# Fitting a nanobody to an archaeal RelE/StbE interferase

The target, an archaeal mRNA interferase of the RelE/StbE family, presents a site of mixed chemistry. Its strands and helices place greasy side chains among serines, lysines and glutamates. A binder has to cover the nonpolar surface while compensating polar groups for the water they lose.

Target sequence: MSYSLFISSECKKEIKKLTRKNVQLENILEKKIKDILENPTRFKPLRNELAGHYRVHIMTSFVLIFTVDLEERTVSLVHFSHHDDAYKR

Starting nanobody: QVQLVESGGGLVQAGDSLRLSCAASGLTFDDYGVGWFRQAPGREREFVASILTDDSYIYGTDSVKGRFAISRDNAKNTMYLQMNSLKPEDTAVYYCAAQDQNPGRRRKTYWGQGTQVTVSS

Co-folded model of the target and the binder:
């Protein structure tokens, strides 16, 4: 049972920046996105001002933030960043 | 109003190619998350391809990778799905979709009406 995937323009720019000349990261990210689409709610939800968002770590250094709409069965990728930059602070 | 219209579907033989078009009005693709989807009879809608970056794409299954290519023409406000080496398992209704990603607006997904692709063996 798979979900529809959407990627925000901000997230596309972040992915382009971070995967430039890093084919391994791009491949791992792609595989993780496919895992998310199969069962998005098995990943860790966020709290407070980011409630309704989920995160997954990519390798040890990166975090992917996404939302899930269960009614429309959509996953929306919102941010992809280095672990140190993953949250507003 | 956002409106998406698919075209280019049809009946073809295995090994043939088709190019699908998704003409958009009321949006620009830079402001929306966009992608191609398909639904075969008796199956749930599945993700086919989307733009991952300006220079790369993500595909829903390895079986379409290398055979399908997504592209866009911003001057015509149109997205394309080039489908090569078509197989009977590619038979489905194909949809384009766009999701509003702008801050301050309600997140909503807009779907086209779909275009039928039928691949006979």
């Amino acid at each position: 049972m798979s979900y529809s995937l959407f990627i925000s323009s901000e997230c596309k720019k972040e992915i382009k920046k971070l995967t430039r000349k890093n084919v391994q990261l791009e491949n791992i990210l792609e595989k993780k996105i496919k895992d998310i689409l199969e069962n998005p709610t098995r990943f860790k939800p966020l709290r407070n001002e980011l409630a309704g968002h989920y995160r997954v770590h990519i390798m040890t250094s990166f975090v992917l933030i996404f939302t899930v709409d269960l009614e429309e069965r959509t996953v929306s990728l919102v941010h992809f960043s280095h672990h140190d930059d993953a949250y507003k602070r | 109003q956002v409106q998406l219209v698919e075209s280019g579907g049809g009946l073809v033989q295995a090994g043939d190619s088709l190019r699908l078009s998704c003409a958009a009005s009321g949006l620009t693709f830079d402001d929306y998350g966009v992608g191609w989807f398909r639904q075969a009879p008796g199956r749930e809608r599945e993700f086919v391809a989307s733009i991952l970056t300006d220079d790369s794409y993500i595909y829903g299954t390895d079986s379409v990778k290398g055979r399908f290519a997504i592209s866009r023409d911003n001057a015509k406000n149109t997205m394309y799905l080039q489908m090569n080496s078509l197989k009977p398992e590619d038979t489905a209704v194909y949809y384009c979709a766009a999701q509003d990603q702008n801050p301050g607006r309600r997140r909503k997904t807009y779907w086209g009406q779909g275009t039928q692709v039928t691949v006979s063996s």

Residues are numbered sequentially along each chain, without an antibody numbering scheme. All structures and effects on binding here are computed, not measured.

At the start, the nanobody's CDR2 loop lies against the target's helices, while CDR3 and part of the framework meet its strands. Each variant is built from the best design so far and compared with it. Every replacement is in the binder.

## Variant 1: phenylalanine 29 to leucine

Were the binder to take on leucine in place of phenylalanine 29, its predicted binding would be about the same. Neither side chain makes lasting contact with the target from this CDR1 position, so the exchange probably matters little to the interface. The starting design stays.

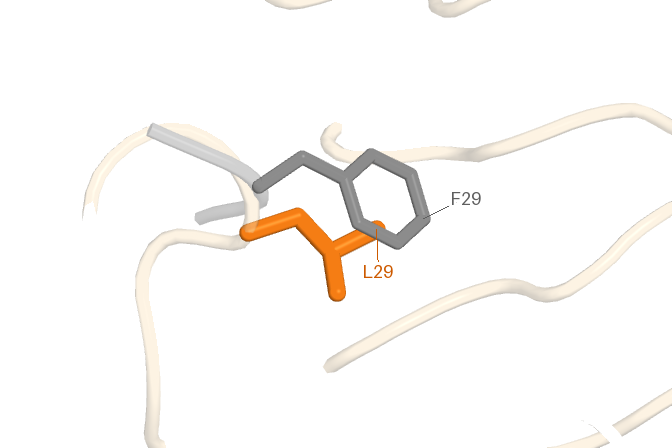
Phenylalanine 29 to leucine, with the old side chain gray and the new one orange; target residues, blue in the close-ups, are too distant to appear here. The close-ups each come from a single predicted structure, whose polar contacts are dashed; the text counts only contacts that most of the models share.

## Variant 2: tyrosine 57 to threonine

Where tyrosine 57 is changed to threonine, predicted affinity drops sharply, and the binder can no longer be placed reliably on the target. Tyr57 has no persistent target contact in the starting design, so contacts do not explain the loss. Its ring may support the shape of CDR2 in a way that the short, branched threonine cannot. Tyrosine stays.

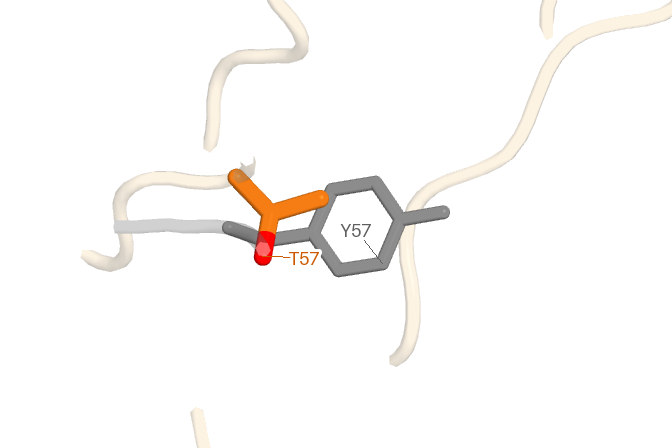
Tyrosine 57 to threonine, overlaid on the earlier design's pose, with no target residue near enough to draw.

## Variant 3: aspartate 55 to lysine, glutamine 99 to tyrosine

Changing aspartate 55 to lysine and glutamine 99 to tyrosine brings a large predicted loss in complex formation. In CDR2, Asp55 forms a salt bridge with the target's Lys16. In CDR3, Gln99 rests on the target's Phe6 and hydrogen-bonds to its Ser76. Charge reversal and added bulk could each do harm, but the variant has no dependable binding geometry, and their effects cannot be separated. Neither is kept.

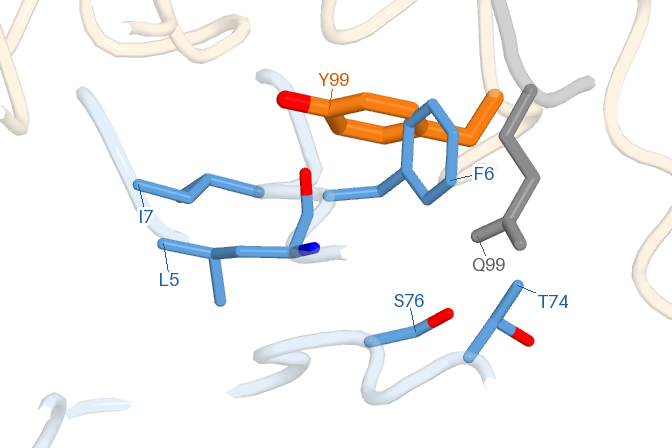
Glutamine 99 to tyrosine, overlaid on the earlier design's pose beside target Leu5, Phe6, Ile7, Thr74 and Ser76.

## Variant 4: isoleucine 51 and leucine 52 to phenylalanine

Were the binder to take on phenylalanine at both isoleucine 51 and leucine 52, the result would be a predicted improvement in binding. In CDR2, Ile51 lies against the target's Lys12, whereas Phe51 only grazes Lys12 and Ile7. Leu52 touches the target's Ile7 and Ile15, and Phe52 extends that reach to Glu26, Leu29, Glu30 and Ile33.

Elsewhere, the binder's Phe47 leaves target Leu37, and its Ser56 loses a hydrogen bond to target Glu26. Either ring could be responsible for the gain. Both carry forward in the new best design so far.

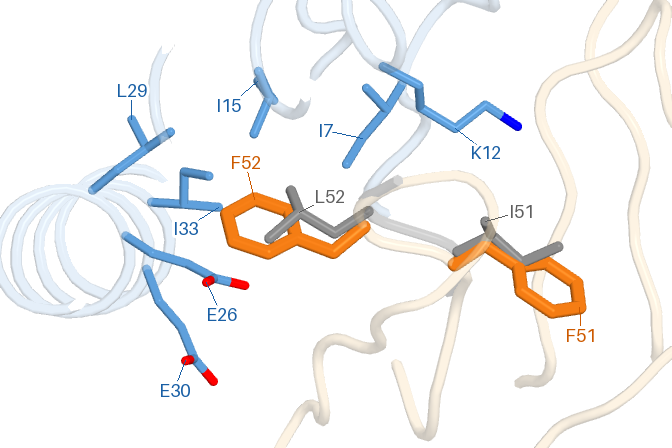
Leucine 52 and isoleucine 51 to phenylalanine, with target Ile7, Lys12, Ile15, Glu26, Leu29, Glu30 and Ile33.

## Variant 5: phenylalanine 51 to isoleucine, arginine 106 to leucine

Where phenylalanine 51 returns to isoleucine and arginine 106 becomes leucine, modelled affinity falls steeply. Either residue at 51 merely brushes the target's Ile7 and Lys12, and neither residue at 106, in CDR3, holds a stable contact. The binder's Phe47 even regains target Leu37. The contacts leave the loss unexplained, and either replacement could cause it. Both are dropped.

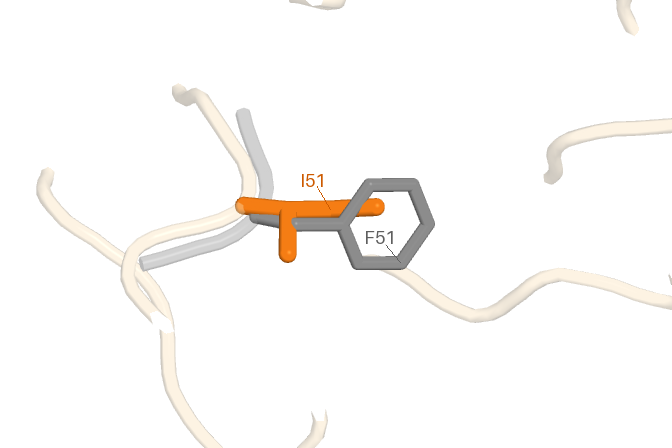
Phenylalanine 51 to isoleucine, with no target residue within drawing range.

## Variant 6: valine 34 to asparagine, phenylalanine 51 to tryptophan

Changing valine 34 to asparagine and phenylalanine 51 to tryptophan makes little predicted difference to complex formation. Val34, in CDR1, skims the target's Phe6, and Asn34 skims Lys12 as well. Trp51 keeps the faint contacts of Phe51. The framework gains a salt bridge from Glu44 to target Arg73 and packing of Phe47 on target Leu37, without net benefit. These marginal positions seem tolerant of this pair, which is not retained.

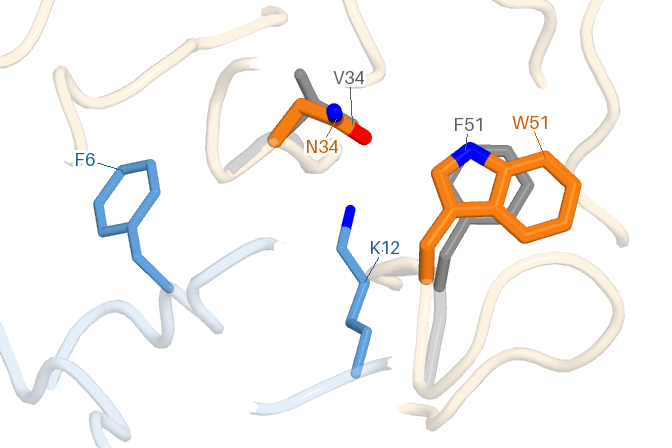
Phenylalanine 51 to tryptophan and valine 34 to asparagine, with target Phe6 and Lys12.

## Variant 7: aspartate 31 to leucine, glutamine 99 to valine

Were the binder to take on leucine for aspartate 31 and valine for glutamine 99, predicted binding would be much weaker, with no well-defined placement on the target. Asp31, in CDR1, only just reaches the target's Ser9. Valine cannot reproduce the side-chain hydrogen bond from Gln99 to target Ser76, which is a plausible cause, though the CDR1 replacement may contribute. The pair is set aside.

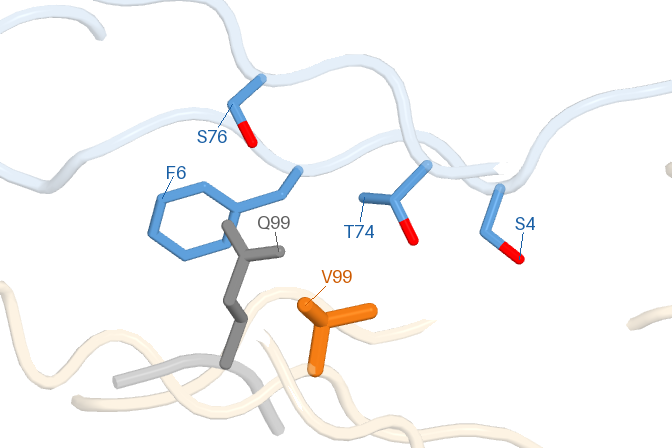
Glutamine 99 to valine, with target Ser4, Phe6, Thr74 and Ser76.

## Variant 8: isoleucine 58 to tyrosine

Where isoleucine 58 is changed to tyrosine, computed affinity declines markedly. Ile58, in CDR2, fits against the target's Leu5, Glu30 and Ile33, where strand meets helix. Tyrosine keeps Leu5 and Ile33 but trades Glu30 for Leu37. The binder's Phe52 also loses target Glu26, and its Asp62 loses a salt bridge to target Lys34. The longer, rigid side chain probably shifts the binder along this helix, so isoleucine remains.

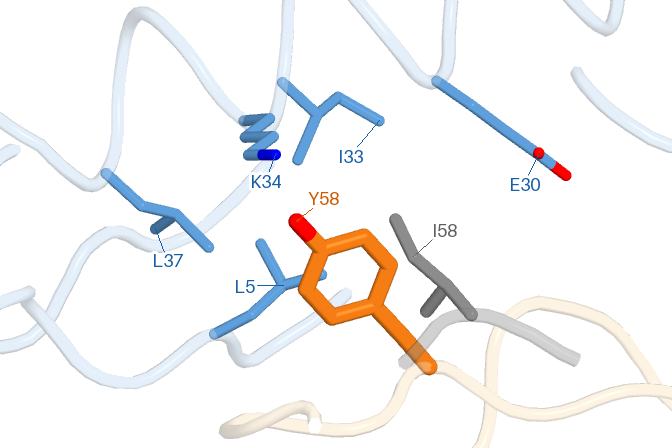
Isoleucine 58 to tyrosine, with target Leu5, Glu30, Ile33, Lys34 and Leu37.

## Variant 9: glutamine 101 to glutamate

Changing glutamine 101 to glutamate yields a predicted gain in complex formation. Gln101, in CDR3, simply leans on the target's Ser8. Glutamate keeps that contact and adds packing on Ser9, with hydrogen bonds to its backbone and side chain. The binder's Tyr59 also gains a backbone hydrogen bond with target Lys34.

Ser9 begins a helix, where backbone NH groups lack their usual partners. A carboxylate is a strong acceptor for such groups, which likely explains the benefit. Glu101 joins the best design so far.

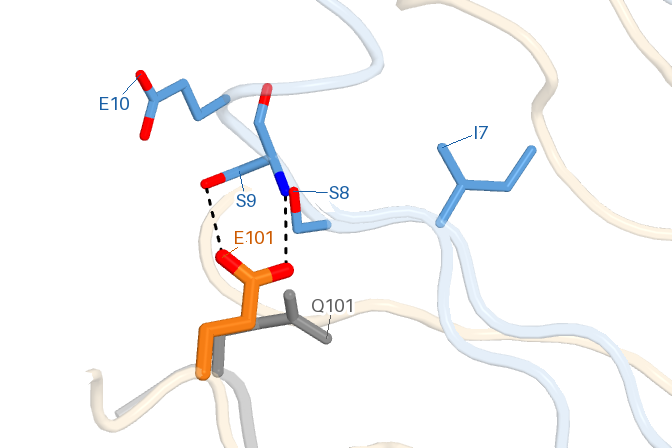
Glutamine 101 to glutamate, with target Ile7, Ser8, Ser9 and Glu10.

## Variant 10: phenylalanine 52 to leucine

Were the binder to take back leucine in place of phenylalanine 52, predicted binding would improve. Leucine keeps the target's Ile15 and Glu26 but gives up Ile7, Leu29, Glu30 and Ile33. Meanwhile, the binder's Glu44 gains a hydrogen bond to the backbone of target Ser2.

The smaller side chain may let the whole binder settle more comfortably. This suggests that Phe51 supplied the gain in variant 4, although that comparison preceded Glu101. Leu52 carries forward with Phe51 and Glu101.

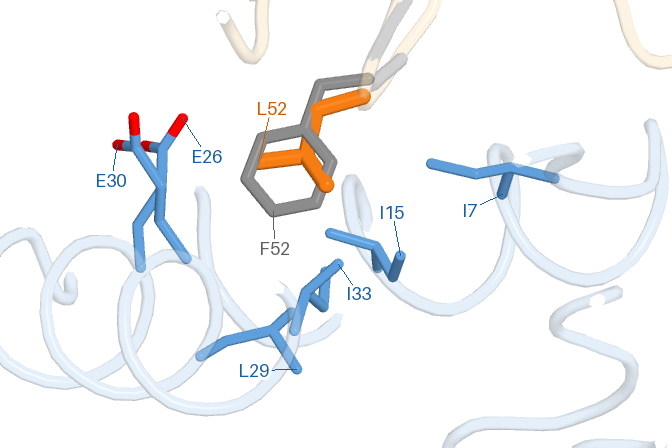
Phenylalanine 52 to leucine, with target Ile7, Ile15, Glu26, Leu29, Glu30 and Ile33.

## Variant 11: glutamine 99 to tyrosine

Where glutamine 99 alone is changed to tyrosine, predicted affinity falls a long way. The ring still lies on the target's Phe6, but the hydrogen bond to Ser76 is gone. The binder also loses its Tyr32 backbone bond with target Lys12, its Glu44 bond to Ser2 and its Leu52 packing on Glu26. This spot appears to need a slim, polar side chain that can both pack and reach the serine. Glutamine stays.

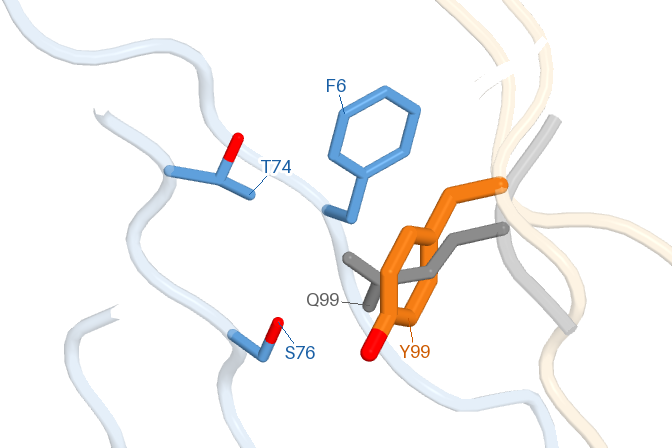
Glutamine 99 to tyrosine, with target Phe6, Thr74 and Ser76.

## Variant 12: aspartate 55 to lysine, glutamine 99 to tyrosine

On this background, changing aspartate 55 to lysine and glutamine 99 to tyrosine causes a large predicted loss in complex formation. Lys55 gives up the salt bridge to target Lys16 and finds no other partner, while Tyr99 again misses target Ser76. The binder's Arg72 ends up near the like-charged target Lys12, and contacts made by its Glu44, Leu52 and Tyr59 lapse. Tyrosine alone already costs heavily, so the lysine's share is unclear. Neither is adopted.

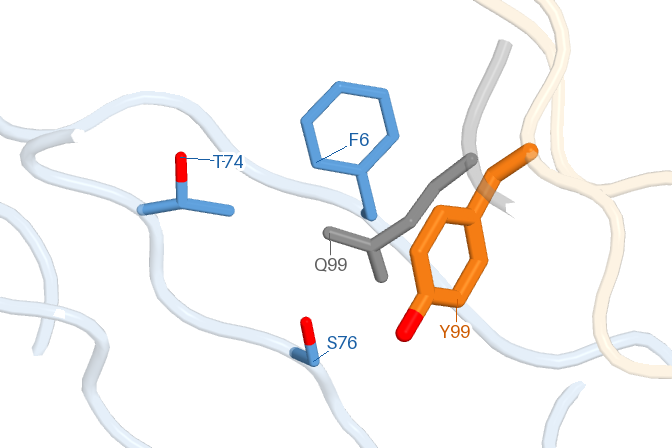
Glutamine 99 to tyrosine, shown near target Phe6, Thr74 and Ser76.

## Variant 13: tyrosine 32 to tryptophan

Were the binder to take on tryptophan for tyrosine 32, computed binding would be essentially unchanged. Both residues make the same backbone hydrogen bond from CDR1 with the target's Lys12. Because the contact runs through the main chain, the choice of ring probably matters little. Tyrosine is retained.

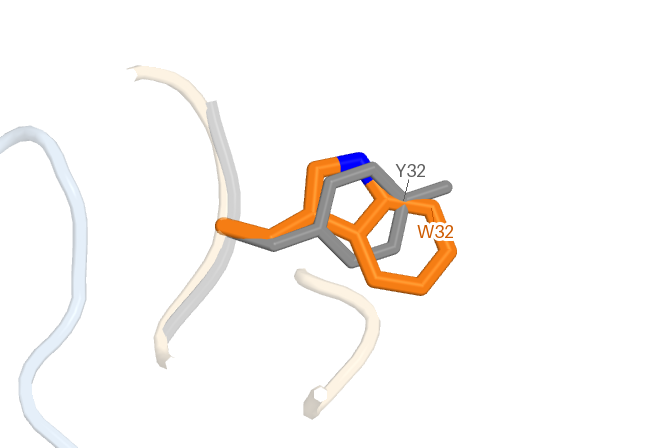
Tyrosine 32 to tryptophan, with no target residue close enough to be shown.

## Variant 14: serine 56 to histidine

Where serine 56 is changed to histidine, predicted affinity is roughly preserved. In the best design so far, this CDR2 serine once more hydrogen-bonds to the target's Glu26. Histidine packs against that glutamate instead, and the two interactions seem to be of similar worth. Serine stays.

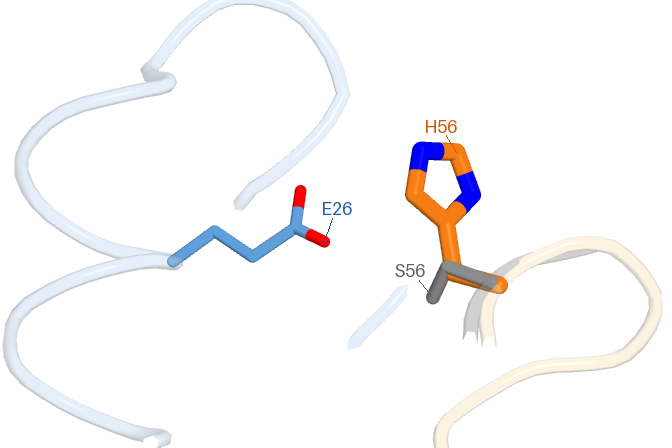
Serine 56 to histidine, with target Glu26.

## Variant 15: aspartate 55 to lysine, tyrosine 57 to threonine

Changing aspartate 55 to lysine and tyrosine 57 to threonine gives a predicted loss in complex formation. The salt bridge to target Lys16 disappears, as does the light touch that Tyr57 now has on target Glu30. The binder's Arg72 again approaches target Lys12, and hydrogen bonds from its Tyr32, Glu44 and Tyr59 are lost. Unfavorable charge and a less supported CDR2 could both contribute. The pair is not carried forward.

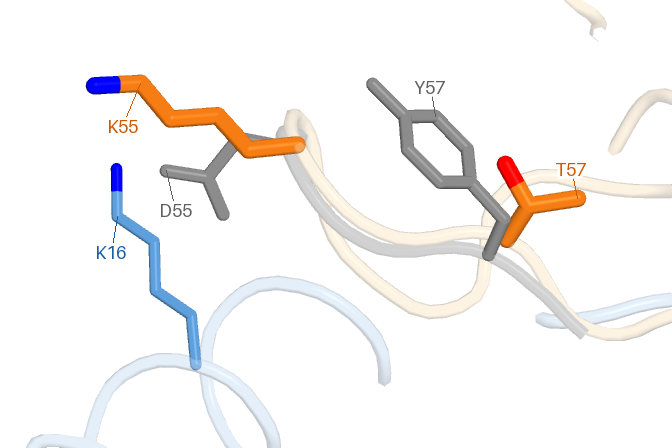
Aspartate 55 to lysine and tyrosine 57 to threonine, with target Lys16.

## Variant 16: aspartate 55 to phenylalanine

Were the binder to take on phenylalanine for aspartate 55, the result would be a large predicted loss of binding. The ring packs against the target's Lys16 but cannot form a salt bridge. The binder's Asp54 stops packing on that lysine, and its Tyr59 loses the backbone bond with target Lys34. Together with the lysine variants, this suggests that position 55 needs its negative charge. Aspartate remains.

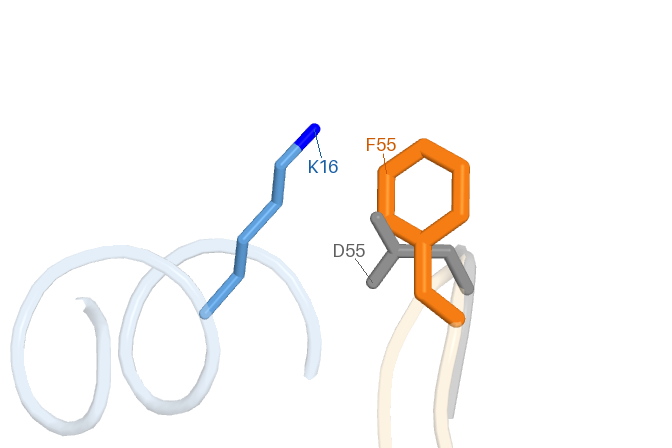
Aspartate 55 to phenylalanine, with target Lys16.

## Variant 17: tyrosine 57 to threonine, glutamine 99 to tyrosine

Where tyrosine 57 becomes threonine and glutamine 99 becomes tyrosine, modelled affinity drops severely, and no trustworthy complex emerges. The pair removes the ring that brushes target Glu30 and the amide that bonds to target Ser76. Each replacement is also unfavorable when tried alone, so both may contribute. Neither is kept.

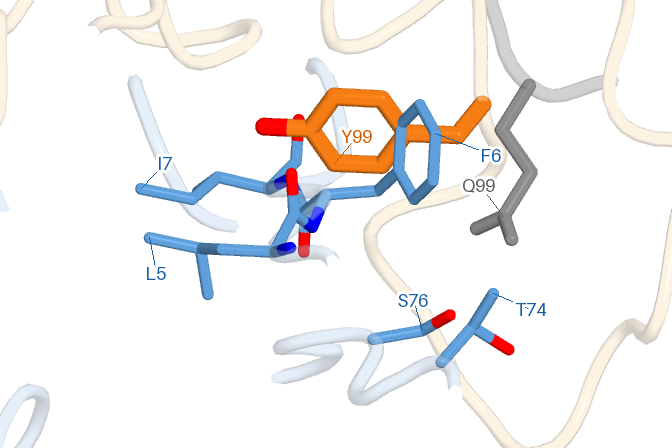
Glutamine 99 to tyrosine, overlaid on the earlier design's pose near target Leu5, Phe6, Ile7, Thr74 and Ser76.

## The final design

The best design overall is variant 10, which differs from the start by isoleucine 51 to phenylalanine and glutamine 101 to glutamate. It is predicted to bind far better than the start, with a confidently modelled interface.

Final sequence: QVQLVESGGGLVQAGDSLRLSCAASGLTFDDYGVGWFRQAPGREREFVASFLTDDSYIYGTDSVKGRFAISRDNAKNTMYLQMNSLKPEDTAVYYCAAQDENPGRRRKTYWGQGTQVTVSS

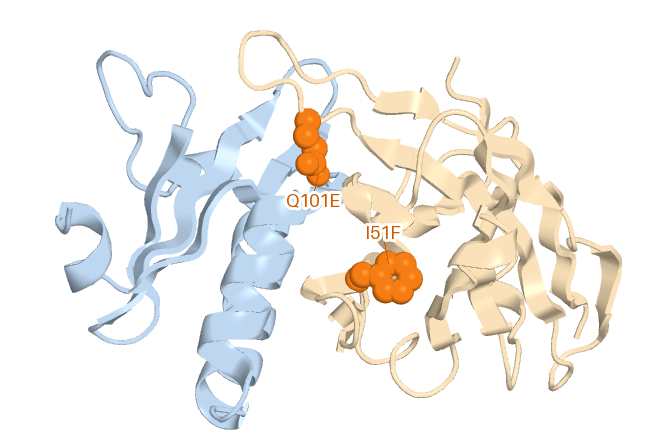
The final complex, with the target pale blue, the binder pale orange and side chains that differ from the start as orange spheres.

## What this target wants from a binder

On the strands, the predictions favor covering the target's Phe6 with the binder's Phe37, Ala97, Gln99, Thr109 and Trp111, with Gln99 also bonding to target Ser76. At the helix that begins with target Ser9, they favor a carboxylate at binder position 101.

In CDR2, they favor acidic Asp54 and Asp55 facing target Lys16, and aliphatic Leu52 and Ile58 against the helices. Rings at 51 and 57 appear useful despite scant contact, perhaps by shaping the loop. The final model also pairs binder Glu44 with target Arg73, Asp62 with Lys34, Lys65 with Glu30, and Arg106 with Asp69 and Glu71.

The replacements tried at binder positions 29, 32 and 56 make little computed difference. The predictions argue against aromatic bulk at 52, 58 or 99, against threonine at 57, and against removing the negative charge at 55.